The starting design was a 120-residue nanobody (VHH), modelled against the strands and neighbouring loops of a DUF4286 domain-containing protein from unclassified Flavobacteriaceae.

Target sequence: MILYNITCNVEAAAEKNWLEWVDPQLQEWSKSENLKSTTLLQLKSNSPSDEVIYALQFHIADPDILQKFLTKEEPLIKEEINKKFGESVLHFSSQLQILKEYQ

Starting nanobody: ELQLVESGGGLVQAGGSLTVSCAASGRTSVILFMGWSRQAPGKERELVAGIEDNGKAVYADTVKGRFTISRDNAKNTLYLQMNSLKPEDTAMYYCAAIVPLPGPGLFVYWGQGTQVTVSG

In silico complex, binder last:
Amino acid sequence: MILYNITCNVEAAAEKNWLEWVDPQLQEWSKSENLKSTTLLQLKSNSPSDEVIYALQFHIADPDILQKFLTKEEPLIKEEINKKFGESVLHFSSQLQILKEYQ
Amino acid sequence: ELQLVESGGGLVQAGGSLTVSCAASGRTSVILFMGWSRQAPGKERELVAGIEDNGKAVYADTVKGRFTISRDNAKNTLYLQMNSLKPEDTAMYYCAAIVPLPGPGLFVYWGQGTQVTVSG
């Protein structure tokens, strides 16, 4: 399982609009056949004066499906964020491979 | 645990250049992202530049073309080369690193900051 992570640095003045927008967007994106699930996280930190940082996490079954997501869906997701928020939300991506999950 | 220590801040004249650096120590192999944020007096902290694990850099528009972020993975050190400095660049500059937590979470480590003051 691959975790495709988009980290979003959100200006405090934009946070309310961000949350109101991103929640229904993630629900809509979660309907994609290329995704097992989506998760919205707010990052914690070691400092009380931190920026507001969120993560959009996309759970993807394998590398072939990841390539479809990166080609067809991910550019559109990033385009919508940029179109709606511009500089108020700066974002960057990372990939993690989930080796095992224990219960 | 991860520790971040910034250095290289100081007083510089407008139009000048300065490099700040951030040394990471501890569990550095899990770092997904490193970046620089700044906070001017009376303002909110803002992301200035970041670098993904694959070397891809992101910049705020206010610093594009003037600042360059780079990362030495062998030394676990992040650099910010700041050229053509303006009085508006005066701020405390903080290093950040994003790491995974056990389970689905992510965590941001911040350093203590290094002061950059641009006069003129």

Every structure and effect here came from a computed prediction of the interface, with nothing measured. Numbering is sequential along each chain and follows no antibody scheme.

The binder's CDR3 ran along the target loop from L43 to N46, with binder V108 hydrogen bonded backbone to backbone with target K44 and N46. From CDR1 and CDR2, L32, F33 and E52 rested on the target strand carrying F92, S93 and L96. The framework joined in, with L47 against target N9 and L90, and S37, R45 and W110 gathered around target E51. This design served as the first lead.

## Mutant 1: Y109V

When Y109V went into the binder, predicted affinity for the target fell. The CDR3 tyrosine had rested against target N46, and a short, branched valine may not reach as far. The mutant had no reliable pose to check that against, and tyrosine stayed.

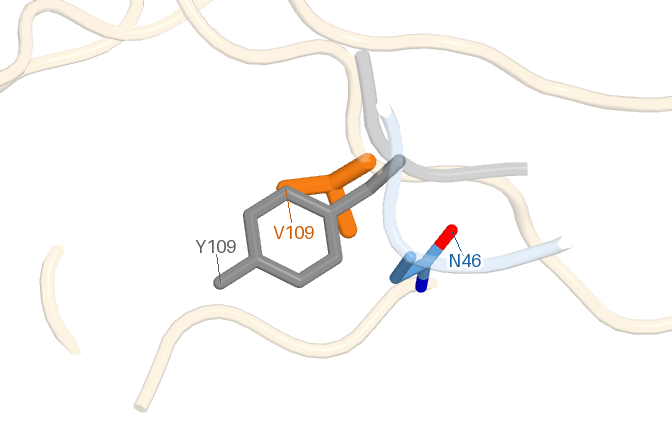
Y109V beside target N46, with the old side chain gray, the new one orange and target residues blue, as in all the close-ups. Only one of the repeated predictions is pictured each time, with dashes for its possible hydrogen bonds; the description keeps to bonds found in a majority of the models.

## Mutant 2: L106S

Where L106S was made, the binder's computed affinity dropped sharply. L106 in CDR3 had leaned on target L43, a pairing of two hydrophobic side chains. Small, polar serine probably left that patch poorly covered, though its placement was uncertain. The current lead kept its leucine.

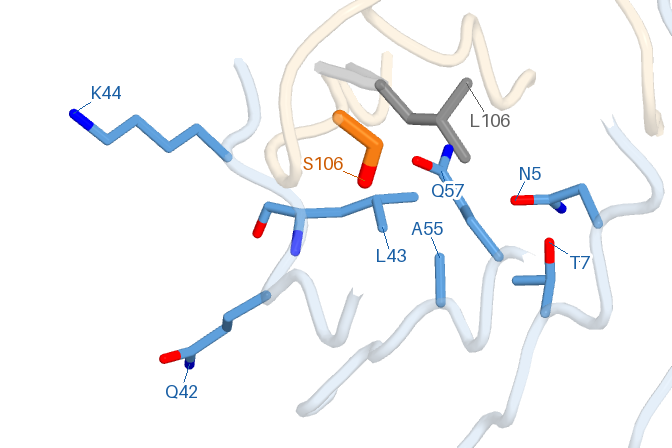
L106S laid onto the earlier design's pose, with target residues including N5, L43 and Q57.

## Mutant 3: E52Q and F107Q

The modelled interaction of the E52Q and F107Q variant lost a great deal of strength against the current lead. E52 in CDR2 had touched target F92 and S93 and hydrogen bonded to the S93 backbone, while F107 in CDR3 had covered target K44, S45 and N46. Glutamine removed a charge at one site and a ring at the other. No dependable pose emerged, and the loss could not be assigned to either replacement. Neither was kept.

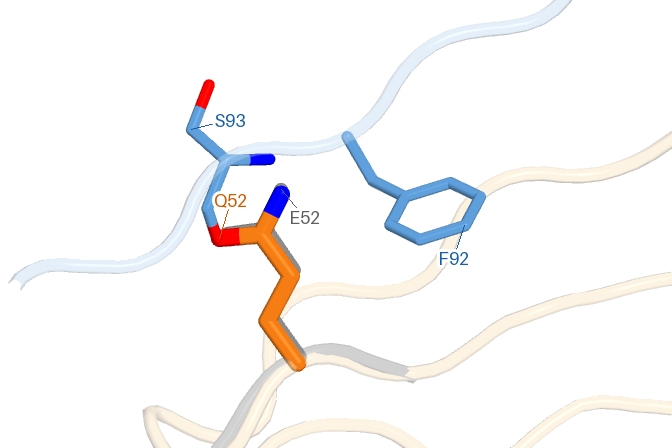
E52Q laid onto the earlier design's pose, beside target F92 and S93.

## Mutant 4: L106E

With L106E in the binder, expected affinity fell steeply, and the mutant was set aside. Glutamate put a carboxylate where leucine had met target L43. Stripping water from a charge next to a hydrophobic partner is costly, which is a plausible cause, but the complex was too uncertain to confirm it.

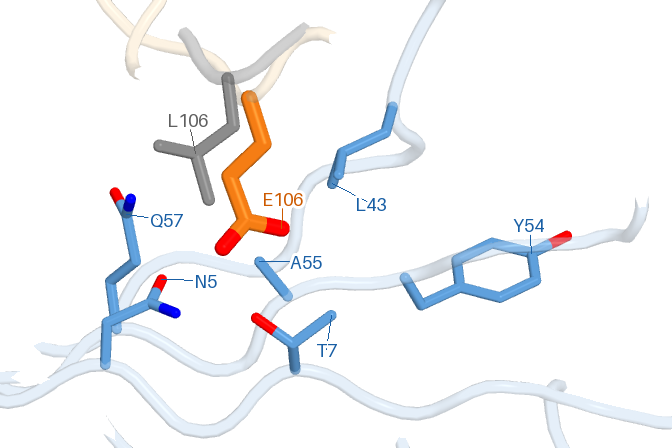
L106E overlaid on the earlier pose, near target N5, T7, L43 and A55.

## Mutant 5: L106R

Where L106R was made, predicted affinity also dropped far below that of the current lead, which stayed unchanged. As with serine and glutamate, the binder had no convincing placement. Since neutral polar, negative and positive side chains all fared badly, the likely common problem was losing leucine's nonpolar fit against target L43.

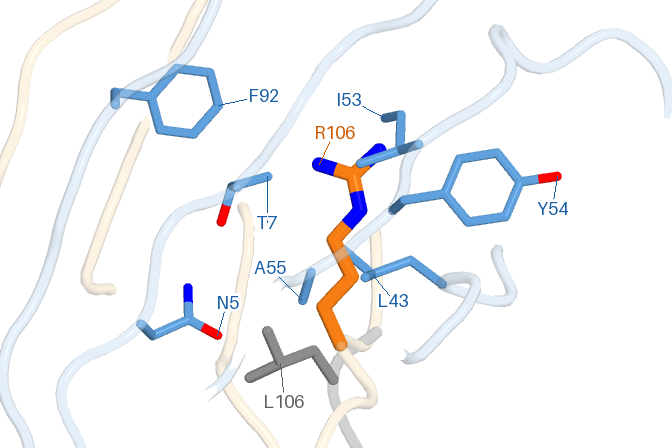
L106R overlaid on the earlier pose, near target L43, I53, A55 and F92.

## Mutant 6: P104F

The computed interaction of the P104F variant gained strength over the current lead. Proline at this CDR3 position had offered a backbone hydrogen bond to target Q57. Phenylalanine preserved that bond and also lay against target L3, H59, I98 and E101. Its ring apparently covered a partly hydrophobic patch that proline had left unused. P104F was carried forward.

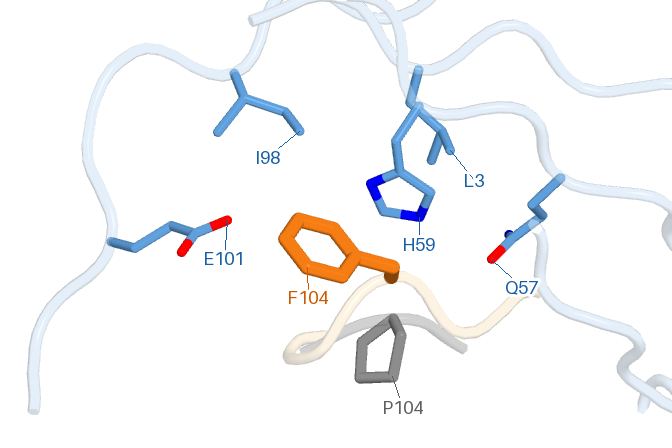
P104F among target L3, Q57, H59, I98 and E101.

## Mutant 7: F107R

When F107R went into this new lead, predicted affinity fell heavily, so F107 stayed. The ring had lain along target K44, S45 and N46. Arginine is more flexible and may have brought positive charge close to target K44, although its contacts could not be established.

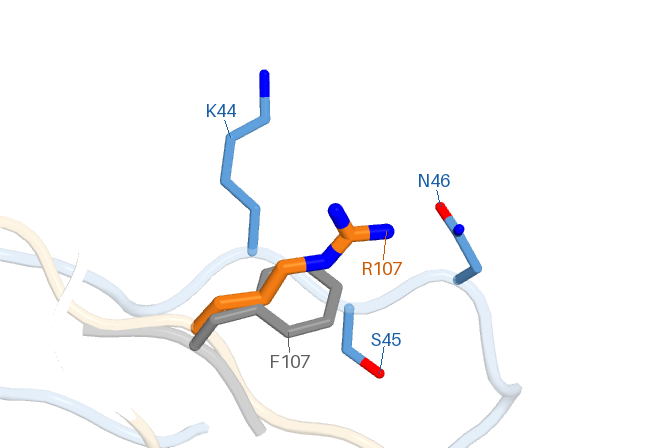
F107R beside target K44, S45 and N46.

## Mutant 8: F104W

Where F104W was made, the binder's modelled affinity declined. Tryptophan met the same target residues, L3, H59, I98 and E101, and retained the backbone bond to target Q57. The contacts therefore did not explain the loss. The larger ring may have fitted less comfortably, and the current lead kept F104.

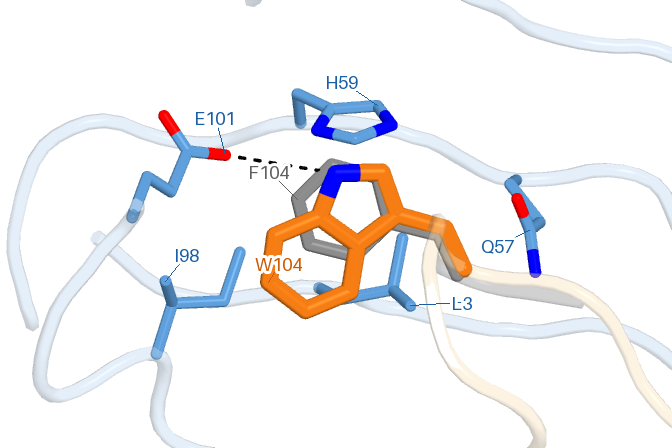
F104W among target L3, Q57, H59, I98 and E101.

## Mutant 9: G105V and F107N

The predicted interaction of the G105V and F107N variant was much weaker than that of the current lead. Binder G105 had only grazed target L41, whereas F107 had covered target K44 to N46. Valine restricts the backbone more than glycine does, and asparagine lacks a broad nonpolar face. Either could have mattered, and there was no trustworthy pose to inspect. Both were dropped.

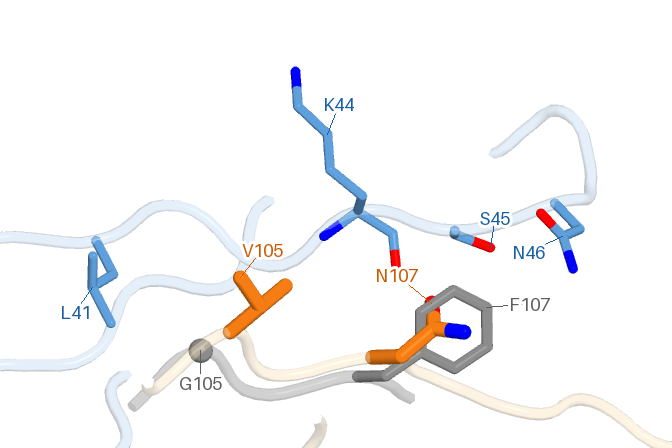
G105V and F107N with target L41, K44, S45 and N46.

## Mutant 10: V108K

Putting V108K into the binder cut its expected affinity severely. V108 had nestled against target L43, S45 and I53 while its backbone paired with target K44 and N46. A long, charged lysine probably suited that largely hydrophobic spot poorly and may have disturbed the pairing too. The mutant's geometry remained unresolved, and valine stayed.

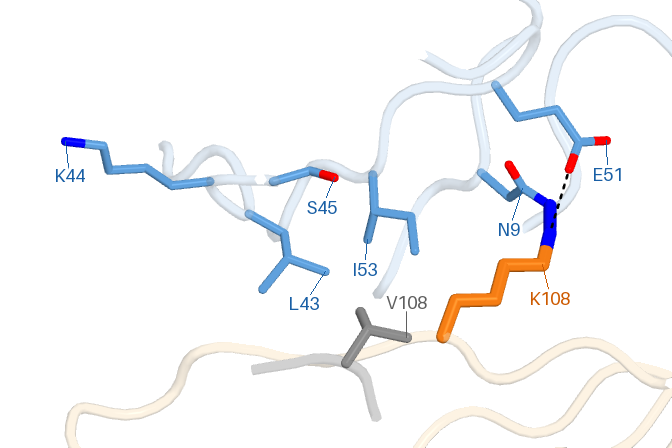
V108K with target residues including L43, K44, S45 and I53.

## Mutant 11: F33I

Where F33I was made, computed affinity climbed by a wide margin. In CDR1, phenylalanine had contacted target F92. Isoleucine held that contact and added target T7, while binder V58 in CDR2 came to rest on target L90. The smaller, branched side chain may have let this face of the nanobody settle more snugly on the strands. The current lead now carried F33I and P104F.

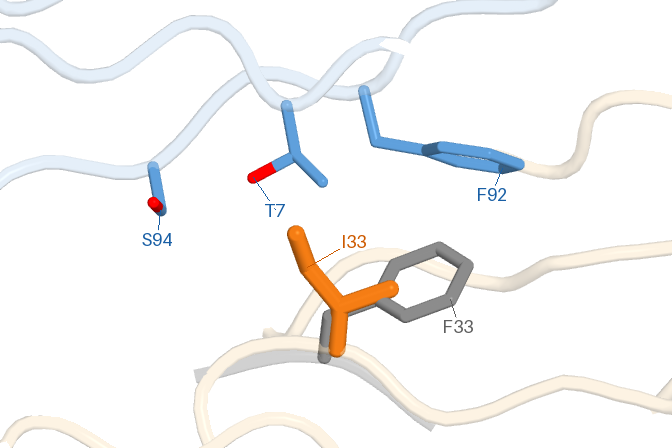
F33I beside target T7, F92 and S94.

## Mutant 12: V30S and G105D

The modelled interaction of the V30S and G105D variant gained strength over the current lead. The contacts gave no clear reason. Position 30 in CDR1 had no consistent target partner before or after, and D105 in CDR3 only brushed target L41, as glycine had. Polar side chains may have suited these peripheral sites or altered the loops' preferred shapes. Both replacements were carried forward, with their separate contributions unknown.

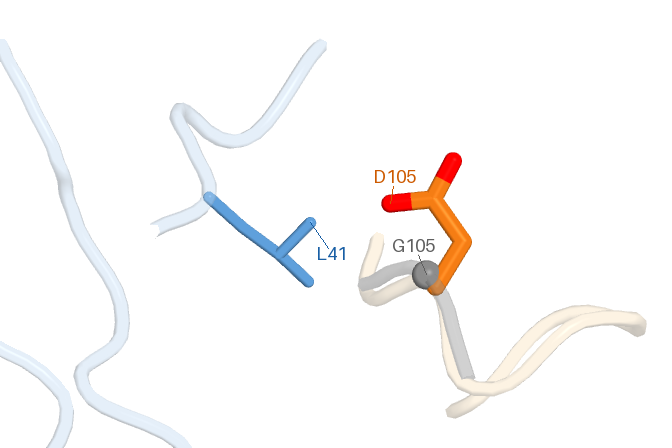
G105D beside target L41.

## Mutant 13: F107P

When F107P went into the binder, predicted affinity plunged, and the replacement was discarded. Proline removed the aromatic surface facing target K44, S45 and N46. It also constrains the backbone, which could have upset the hydrogen bonds of neighbouring binder V108, though no reliable structure was available to show this.

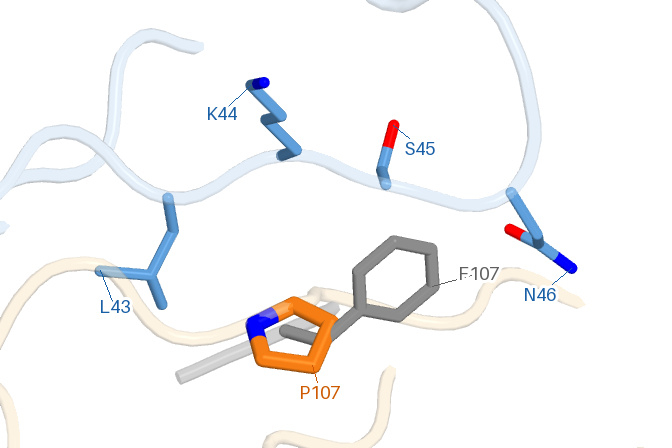
F107P laid onto the earlier design's pose, with target L43, K44, S45 and N46.

## Mutant 14: V58L and L106F

Where V58L and L106F were made together, expected affinity dropped sharply. In the current lead, V58 sat against target L90 and F92, and L106 against target N5 and L43. Both replacements stayed hydrophobic but added bulk, so crowding at either site was a reasonable guess. The mutant could not be placed with any certainty, and neither change was kept.

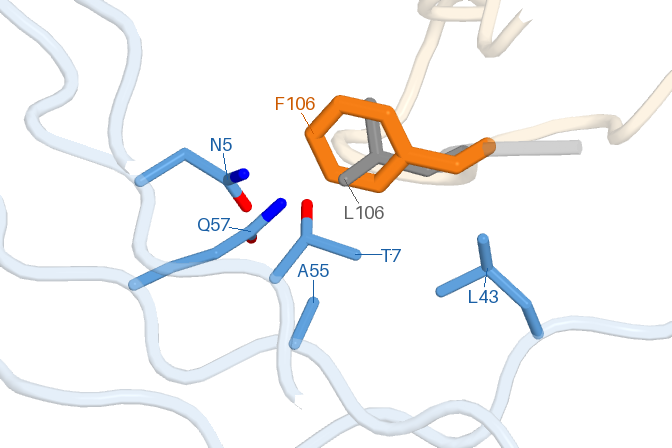
L106F among target N5, T7, L43, A55 and Q57.

## Mutant 15: D105F

The computed interaction of the D105F variant lost much of its strength against the current lead. Aspartate had hardly reached target L41, while phenylalanine made contact with target L96. Elsewhere, however, binder D61 lost its backbone hydrogen bond to target E87, and binder L106 lost touch with target N5. The new contact seemed to come at the expense of the wider fit, so D105 stayed.

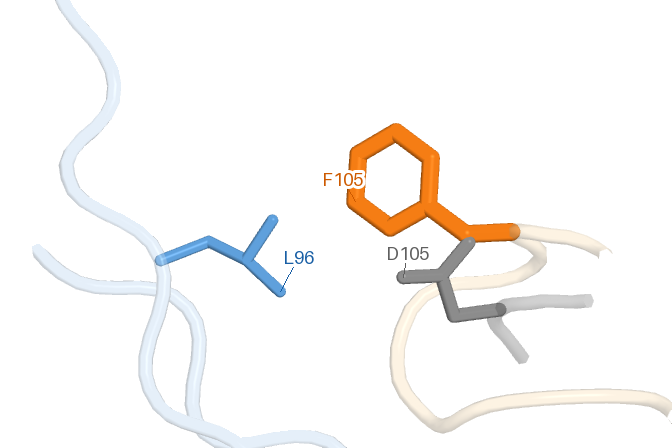
D105F beside target L96, with the old binder laid onto the new pose.

## Mutant 16: I33T and I51F

With I33T and I51F in the binder, modelled affinity fell a long way. Binder I33 had fitted against target T7, F92 and S94, while I51 in CDR2 only skimmed F92. Threonine offers less hydrophobic surface, and phenylalanine might have crowded the nanobody's own packing. The pose was uncertain and the effects could not be separated. Both were left out.

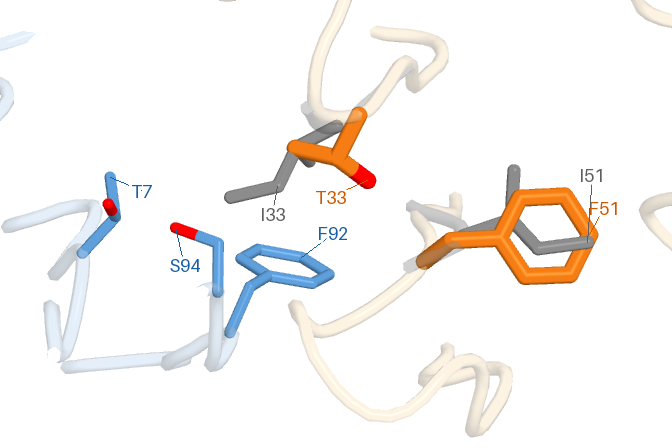
I33T and I51F overlaid on the earlier pose, with target T7, F92 and S94.

## Mutant 17: I33P and F107Y

Where I33P and F107Y were made, predicted affinity fell steeply, and the current lead stood. Proline could have distorted the binder backbone opposite target T7, F92 and S94, while tyrosine added a hydroxyl to the ring facing target K44 to N46. No credible pose resulted. Tyrosine was never tried alone at 107, so its own effect remained open.

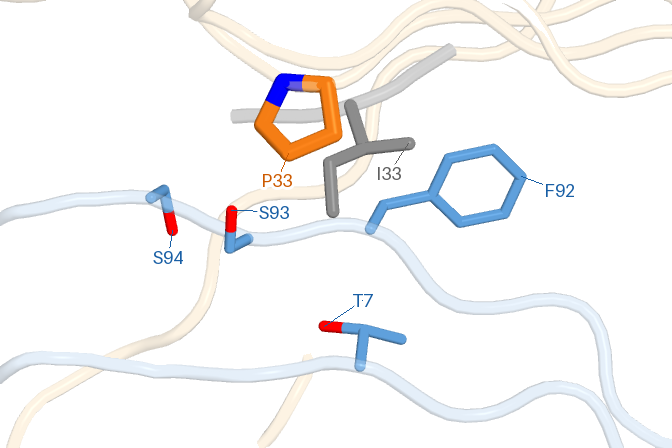
I33P beside target T7, F92, S93 and S94.

## The best design and what the predictions favored

Mutant 12 ranked highest overall, with predicted binding far better than the start. It carried V30S, F33I, P104F and G105D, and its interface was modelled with confidence.

Final nanobody: ELQLVESGGGLVQAGGSLTVSCAASGRTSSILIMGWSRQAPGKERELVAGIEDNGKAVYADTVKGRFTISRDNAKNTLYLQMNSLKPEDTAMYYCAAIVPLPGFDLFVYWGQGTQVTVSG

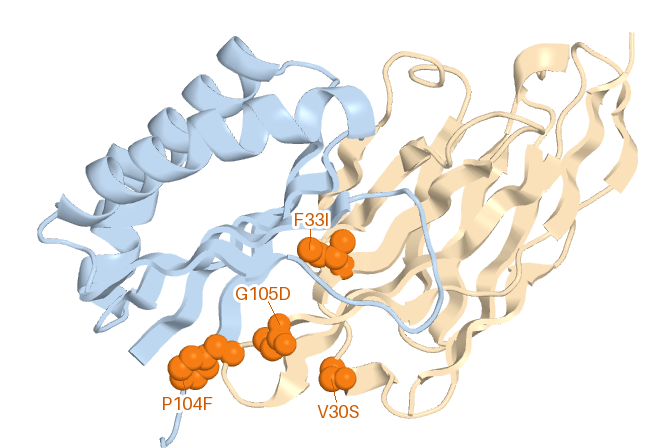
The whole final complex, with the target pale blue, the binder pale orange and side chains that differ from the start as orange spheres.

The predictions favored a binder that held the target's L43 to N46 loop with CDR3 and covered the nearby strands with hydrophobic side chains of well-matched size. Along the loop, that meant leucine at binder position 106, phenylalanine at 107, valine with its backbone pairing at 108, and tyrosine over valine at 109. At 104, facing target L3, H59 and I98, phenylalanine beat both proline and tryptophan. At 33, facing target T7 and F92, isoleucine did far better than phenylalanine. Binder L47, E52 and V58 also lined the strand around target F92, though none was varied alone, and the polar S30 and D105 were favored as a pair.

The predictions argued against polar or charged residues at binder position 106, arginine or proline at 107, lysine at 108 and phenylalanine at 105, and against enlarging 58 and 106 together. Extra contact appeared to help when the rest of the interface could stay seated around it.